User: How can an antibody grip a site where greasy helical side chains lie among charged groups and exposed backbone? My target is a DUF2384 domain-containing protein from Nocardioidaceae.

Target: MPVNELAELLRPFWSEEKVCRELALAEHELRDLEAHDDILALPTSDPTPVNIYPVEQFERADGRVRVRPALQAVFRELRATDRWTVAIAALRTAAPELDDRTPLDAARDGVAPERLAAYARRLAAEWR

Starting Fv: VH: QVQLVQSGAEVKKPGASVKLSCKASGYNFTNYHMHWVRQAPGQSLEWLGWIYPKDGNTQYSQKFQDRVTITRDTSARTSYMELSSLRSGDTAVYFCARSLSFLLPGVFEYWGKGTLVTVSS VL: DIQMTQSPDSLAVSLGERATINCKSSQSLYSSLFKRNSLAWYQQKPGQPPKVLIYWASKRHSGVPDRFSASGSGTDFTLTISSLQAADVAVYYCHQGSFSSATFGQGTKVEIK

A model of the two together, with the target as the first chain:
Amino acid sequence: MPVNELAELLRPFWSEEKVCRELALAEHELRDLEAHDDILALPTSDPTPVNIYPVEQFERADGRVRVRPALQAVFRELRATDRWTVAIAALRTAAPELDDRTPLDAARDGVAPERLAAYARRLAAEWR
Amino acid sequence: QVQLVQSGAEVKKPGASVKLSCKASGYNFTNYHMHWVRQAPGQSLEWLGWIYPKDGNTQYSQKFQDRVTITRDTSARTSYMELSSLRSGDTAVYFCARSLSFLLPGVFEYWGKGTLVTVSS
Amino acid sequence: DIQMTQSPDSLAVSLGERATINCKSSQSLYSSLFKRNSLAWYQQKPGQPPKVLIYWASKRHSGVPDRFSASGSGTDFTLTISSLQAADVAVYYCHQGSFSSATFGQGTKVEIK
Repeated sequence: MPVNELAELLRPFWSEEKVCRELALAEHELRDLEAHDDILALPTSDPTPVNIYPVEQFERADGRVRVRPALQAVFRELRATDRWTVAIAALRTAAPELDDRTPLDAARDGVAPERLAAYARRLAAEWR
Repeated sequence: QVQLVQSGAEVKKPGASVKLSCKASGYNFTNYHMHWVRQAPGQSLEWLGWIYPKDGNTQYSQKFQDRVTITRDTSARTSYMELSSLRSGDTAVYFCARSLSFLLPGVFEYWGKGTLVTVSS
Repeated sequence: DIQMTQSPDSLAVSLGERATINCKSSQSLYSSLFKRNSLAWYQQKPGQPPKVLIYWASKRHSGVPDRFSASGSGTDFTLTISSLQAADVAVYYCHQGSFSSATFGQGTKVEIK
């Protein structure tokens, strides 16, 4: 499946540089977030891939930019799933068990992270 | 209960345009792709395109991209399909269909009953 | 454009007997993103819109009876009705779909012999 078609569905994105500036992170702190599935990073299709970061995963809380905690719960449950598939699931895919909301919409509405984690576990089982 | 209610039959002359509607209810209209598919009498199904109502983004079949326009009105929970420069080969039943989910782009779970468009000279 | 070819065009099967429909695509339908074949099967009865039976080549949609099964990968796919019932008289379509395109096969009419 062409990655650039998926990118058009998931706009906008930040670069790594932009993420580090907005979240006030050193490079190694961004690597730690990625290693723990606390941030969603999407590899490009270039011969030397770089990561791009869907902007919708971030929120402003207490004057700071952070990854939405409820979405982090989804990312962790889907750690074995392709990163582009996780992005589609979390940002664009509505489900009846979320009252026809996407996980992003549910996170914005204050739905508990454990409810989103349970939903994500069901998705992971379908993707095996 | 998901319902897709389509507009009534149309009779058109060659060269005219037709604009069909599909009113959705029973789900969050903006979060699911709406597809348009047609079926000429005795023939197979032909995909025309989709719209994602949240942002209005569309994708059209290569065959129809020069003649088809798919739009939506989110407040009316309605999608529209307009086909221009009609010819007798455009005589068909036109369906709207909602995807099962964003993860299943080729799965059309709910369908309208269809709108017959007849193009005759 | 991906071409979808079904065989046979029509099929007459006795009640309780097995019906088999084949579908061939001009390109592989395997998606590395979803790790699944992006192929669906639809049933259409006279005067009705189509109804999805199978997606991801082999997964039955909710509410579809167990007598419907499907298999295949890459370019070759099969729908099987293990014990044909009167309610199964219909035209069956295979279908490939992605975010960028969708193509139906020409259909297979299933009748009672």

Advisor: It has to cover nonpolar surface while compensating polar groups for the water they lose. All structures and outcomes here are computed, with no experimental test. H: and L: mark the binder's heavy and light chains, target residues have no prefix, and numbering is sequential along each chain. Each mutant is compared with the baseline, the best design so far.

User: H:L100 has no steady target contact, and L:F34 rests on T85. What is your verdict on H:L100R + L:F34Y?

Advisor: Favourable; predicted binding rises sharply, and this becomes the baseline. H:R100 forms a salt bridge with E126, despite lying near the positive R122, while L:Y34 stays on T85. E126 also gains a hydrogen bond from L:Y55 and loses a backbone one from L:R36. The bridge plausibly helps, but neither edit is isolated.

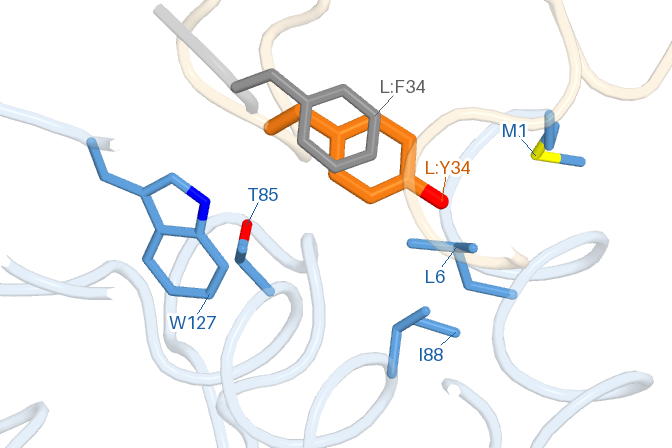
L:F34Y near T85 and I88, with the old side chain gray, the new orange and target residues blue. Dashes in these pictures mark polar contacts in a single prediction; the text follows the consensus of the predictions, so the two can differ.

User: L:R36 hydrogen-bonds to the W127 backbone. How does L:R36K alter the interaction?

Advisor: The modelled interaction is diminished. Lysine keeps that bond, but L:F99 loses contact with target L9, so the cost may be indirect.

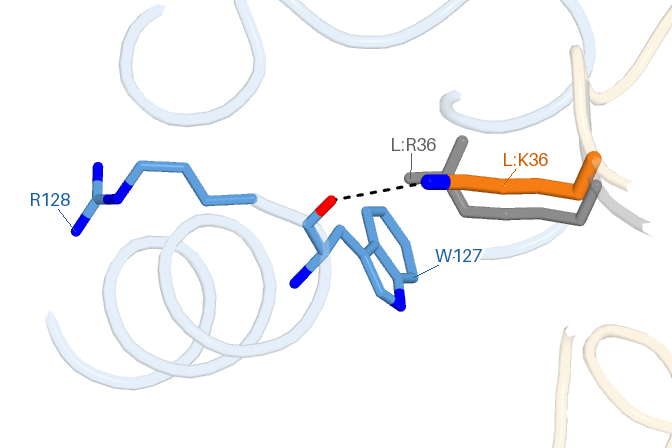
L:R36K beside W127 and R128.

User: H:L103, in CDR-H3, nestles against I88, T93 and W127. Is H:L103V harmful or helpful?

Advisor: Very harmful, the prediction suggests. Valine retains I88 and T93 but loses W127, probably because it is too short to reach the ring.

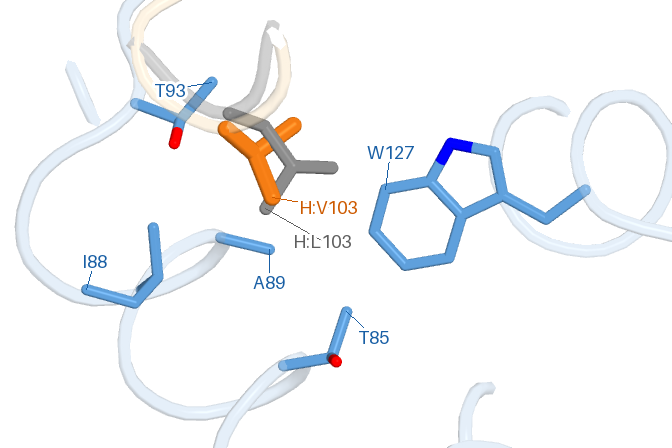
H:L103V among I88, T93 and W127.

User: H:S101 grazes T93 and A94, and L:Y34 lies on T85. Tell me plainly whether H:S101K + L:Y34L helps or harms.

Advisor: It harms predicted binding badly. No reliable pose emerges, so contacts cannot explain the loss or assign it to either edit.

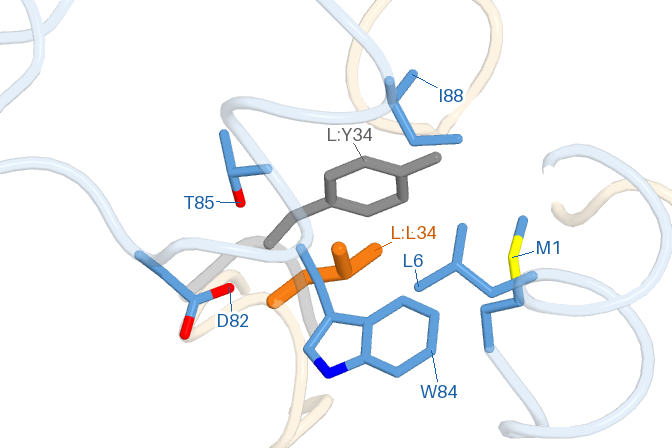
L:Y34L near W84, T85 and I88.

User: H:Y32, in CDR-H1, touches A94 and hydrogen-bonds to D100. How do you judge H:Y32G + L:Y34E, which also replaces the ring on T85?

Advisor: Unfavourable; computed binding falls steeply, and the complex is uncertain. Glycine removes a side chain that both packs and bonds, while glutamate brings charge near nonpolar surface. Either could be responsible.

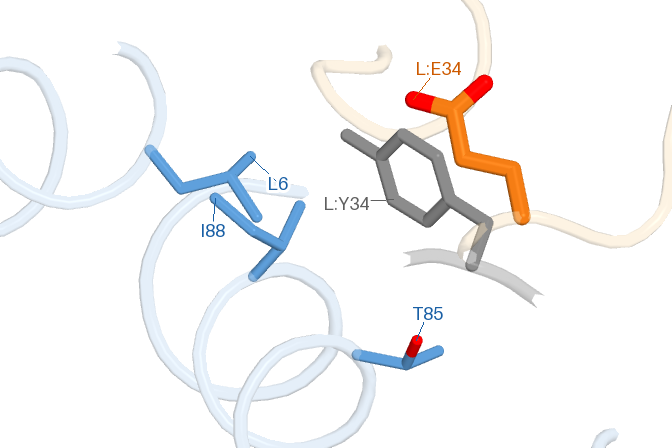
L:Y34E near target L6, T85 and I88.

User: H:F102 sits against target L9, I88, R92 and T93, and H:L103 against I88, T93 and W127. What does H:F102I + H:L103K do to the interaction?

Advisor: It is predicted to be greatly diminished, with no dependable pose. Losing a ring and burying a charge could each disrupt this largely hydrophobic patch.

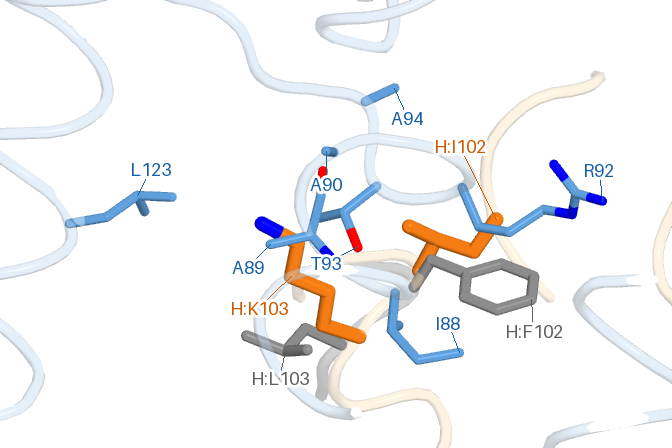
H:F102I + H:L103K laid onto the baseline pose, near I88, R92 and T93.

User: H:Y27 only brushes D100. Is H:Y27R helpful or harmful?

Advisor: Harmful, going by the model. Arginine also just skims D100, and H:N28 loses its backbone hydrogen bond to that residue. Perhaps tyrosine supports the shape of CDR-H1.

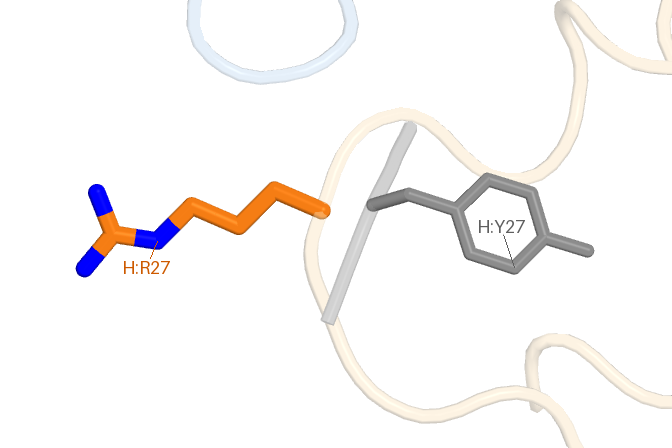
H:Y27R, with the old binder laid onto the new pose and no target residue close enough to draw.

User: H:N31 touches A94 and bonds to the D100 backbone, as L:R36 does to the W127 backbone. Does H:N31K + L:R36K help or harm?

Advisor: It helps predicted binding, and both edits enter the baseline. H:K31 keeps A94 and trades its backbone bond for a salt bridge with D105. L:K36 leans on W127 and bonds to the backbones of W127 and R128. Since L:R36K alone does worse, the new bridge is the likelier source of the gain.

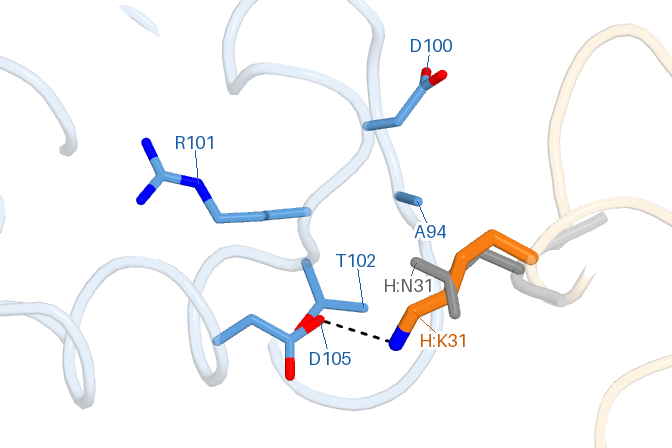
H:N31K near A94, D100 and D105.

User: H:F102 and H:L103 together cover target L9, I88, A89, R92, T93 and W127. Your verdict on H:F102E + H:L103D?

Advisor: Unfavourable; expected binding drops a long way, and the binder cannot be placed reliably. Stripping water from two carboxylates probably costs more than R92 could repay.

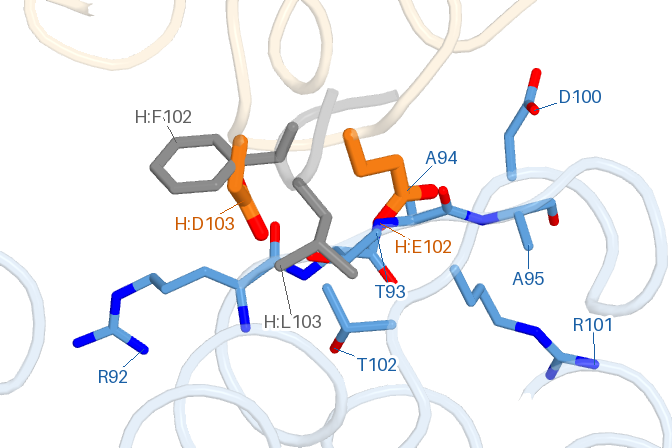
H:F102E + H:L103D superimposed on the baseline pose, near R92, T93 and A94.

User: H:K31 touches A94 and pairs with D105, while H:F102 meets target L9, I88, R92 and T93. How does H:K31N + H:F102L change the interaction?

Advisor: It is much diminished in the model. Asparagine returns to the D100 backbone, giving up the bridge. Leucine reaches the same residues as phenylalanine, perhaps less snugly, and L:F99 loses M1. The reversion alone should cost something, so the leucine's share is unclear.

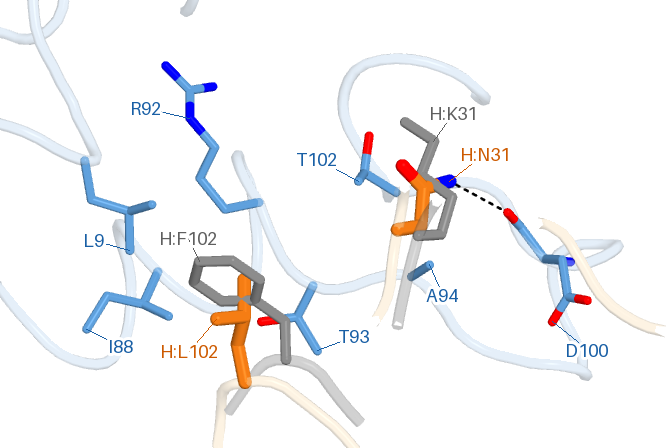
H:K31N + H:F102L with target L9, I88, R92, T93, A94 and D100.

User: L:Y34, in CDR-L1, still rests on T85. Is L:Y34S harmful or helpful?

Advisor: Helpful, by prediction, and this mutant becomes the baseline. Serine only grazes D82 and T85, while L:L33 loses its contacts with target L6 and T85, including a backbone hydrogen bond. These losses do not explain the gain, though a smaller residue may let the loop settle more comfortably.

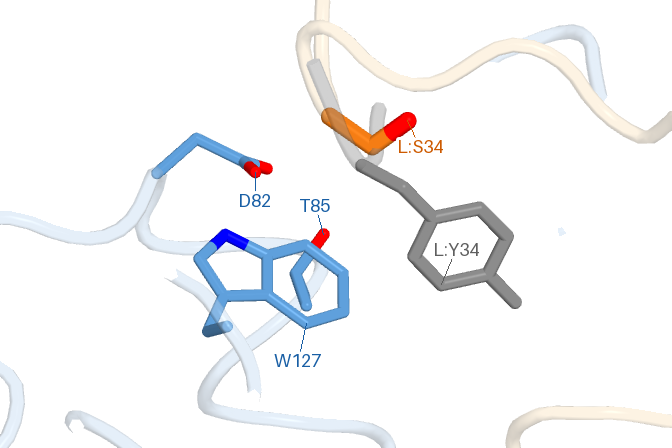
L:Y34S near D82, T85 and W127.

User: Given that light contact with D82 and T85, does L:S34N help or harm?

Advisor: Neither, really; computed binding is about level, so serine stays. Asparagine skims the same residues and seems to add nothing.

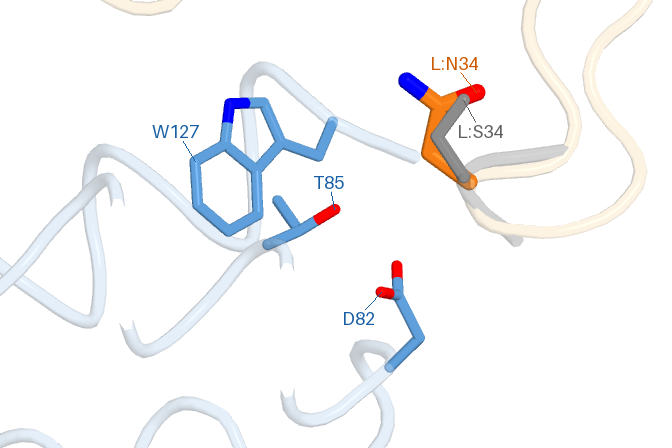
L:S34N near D82, T85 and W127.

User: L:L33 now lies against D82 and W84, and L:S100, in CDR-L3, has no steady partner. What verdict does L:L33F + L:S100L get?

Advisor: Unfavourable; predicted binding goes down. L:F33 adds target V3 and L6, and L:L100 meets E5. Extra contact does not account for a loss, though the ring might crowd its loop, or leucine might shield E5 from water.

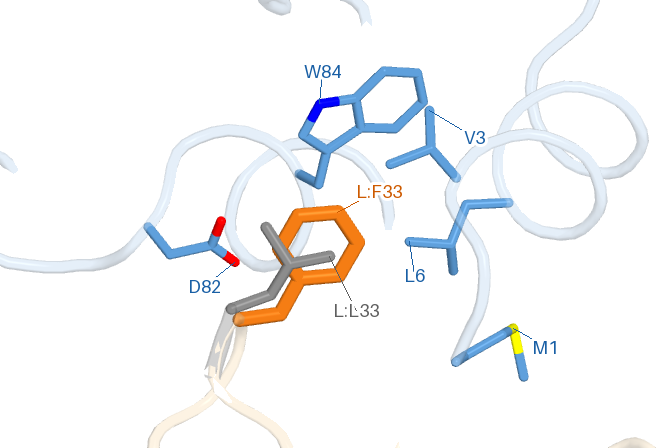
L:L33F among target V3, L6, D82 and W84.

User: H:L103 contacts I88, T93 and W127, and L:F99 covers target M1 and L9. State how H:L103G + L:F99I alters the interaction.

Advisor: The computed interaction is severely diminished, leaving no trustworthy pose. Removing the leucine side chain probably hurts, given the valine result, but the effect of L:F99I cannot be separated.

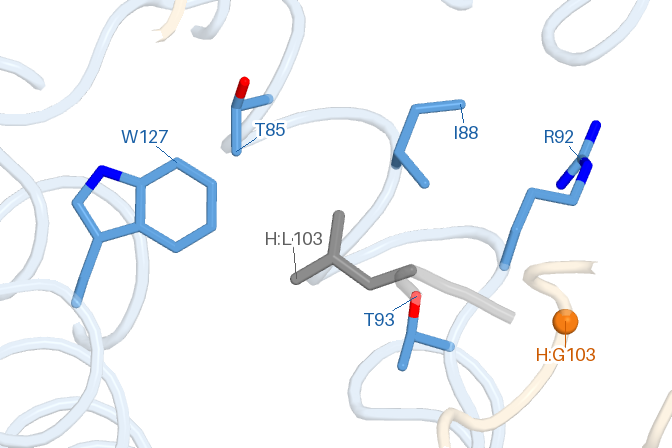
H:L103G placed on the baseline pose, near I88, T93 and W127.

User: H:Y52, in CDR-H2, brushes R92, and H:R100 pairs with E126. Is H:Y52H + H:R100F harmful or helpful?

Advisor: Strongly harmful, as modelled, with the pose unresolved. Phenylalanine cannot keep the salt bridge, which is a plausible cause, although histidine may contribute.

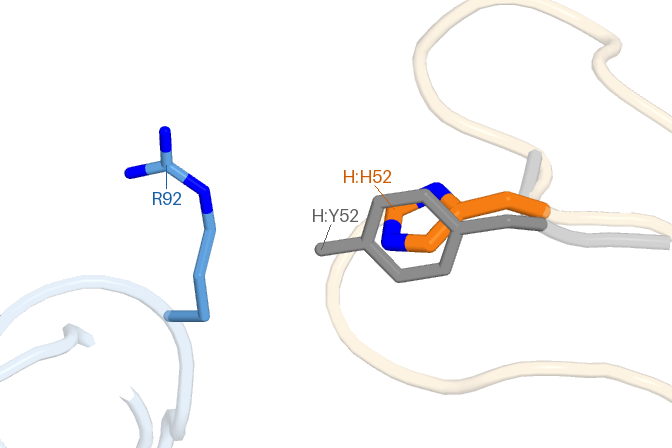
H:Y52H overlaid on the baseline pose, beside R92.

User: Which design is best overall?

Advisor: The one carrying H:N31K + H:L100R + L:F34S + L:R36K. It is predicted to bind far better than the start, with a confidently modelled interface.

Final Fv: VH: QVQLVQSGAEVKKPGASVKLSCKASGYNFTKYHMHWVRQAPGQSLEWLGWIYPKDGNTQYSQKFQDRVTITRDTSARTSYMELSSLRSGDTAVYFCARSRSFLLPGVFEYWGKGTLVTVSS VL: DIQMTQSPDSLAVSLGERATINCKSSQSLYSSLSKKNSLAWYQQKPGQPPKVLIYWASKRHSGVPDRFSASGSGTDFTLTISSLQAADVAVYYCHQGSFSSATFGQGTKVEIK

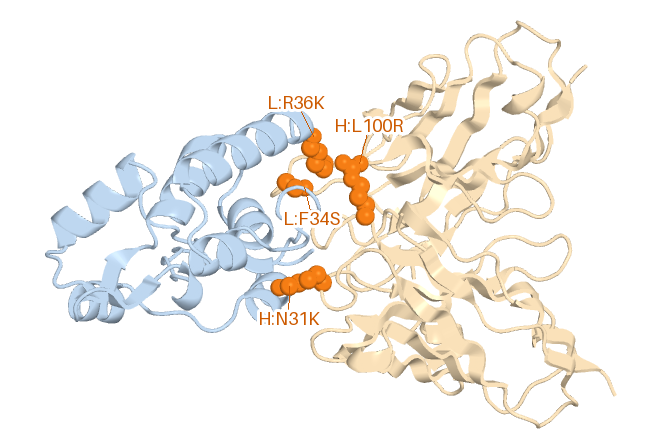
The final complex, with the target pale blue, the binder pale orange and side chains that differ from the start as orange spheres.

User: So what does this target want from a binder?

Advisor: The predictions favour a hydrophobic centre with positive charges around it. H:F102 and H:L103 cover I88 and T93, and position H:103 appears to need leucine's reach to W127. H:K31 pairs with D105 and H:R100 with E126, though the arginine's value is inferred only from paired edits. Aromatics complete the surface: H:Y32 on A94 and D100, L:Y55 and L:W56 around E126 and W127, and L:F99 on target M1 and L9. At L:34, a small polar residue is preferred to tyrosine.

The predictions argue against shortening or charging the central hydrophobic pair, swapping H:Y27 for arginine merely because an acid is nearby, and adding bulk to the light-chain loops just to make more contact.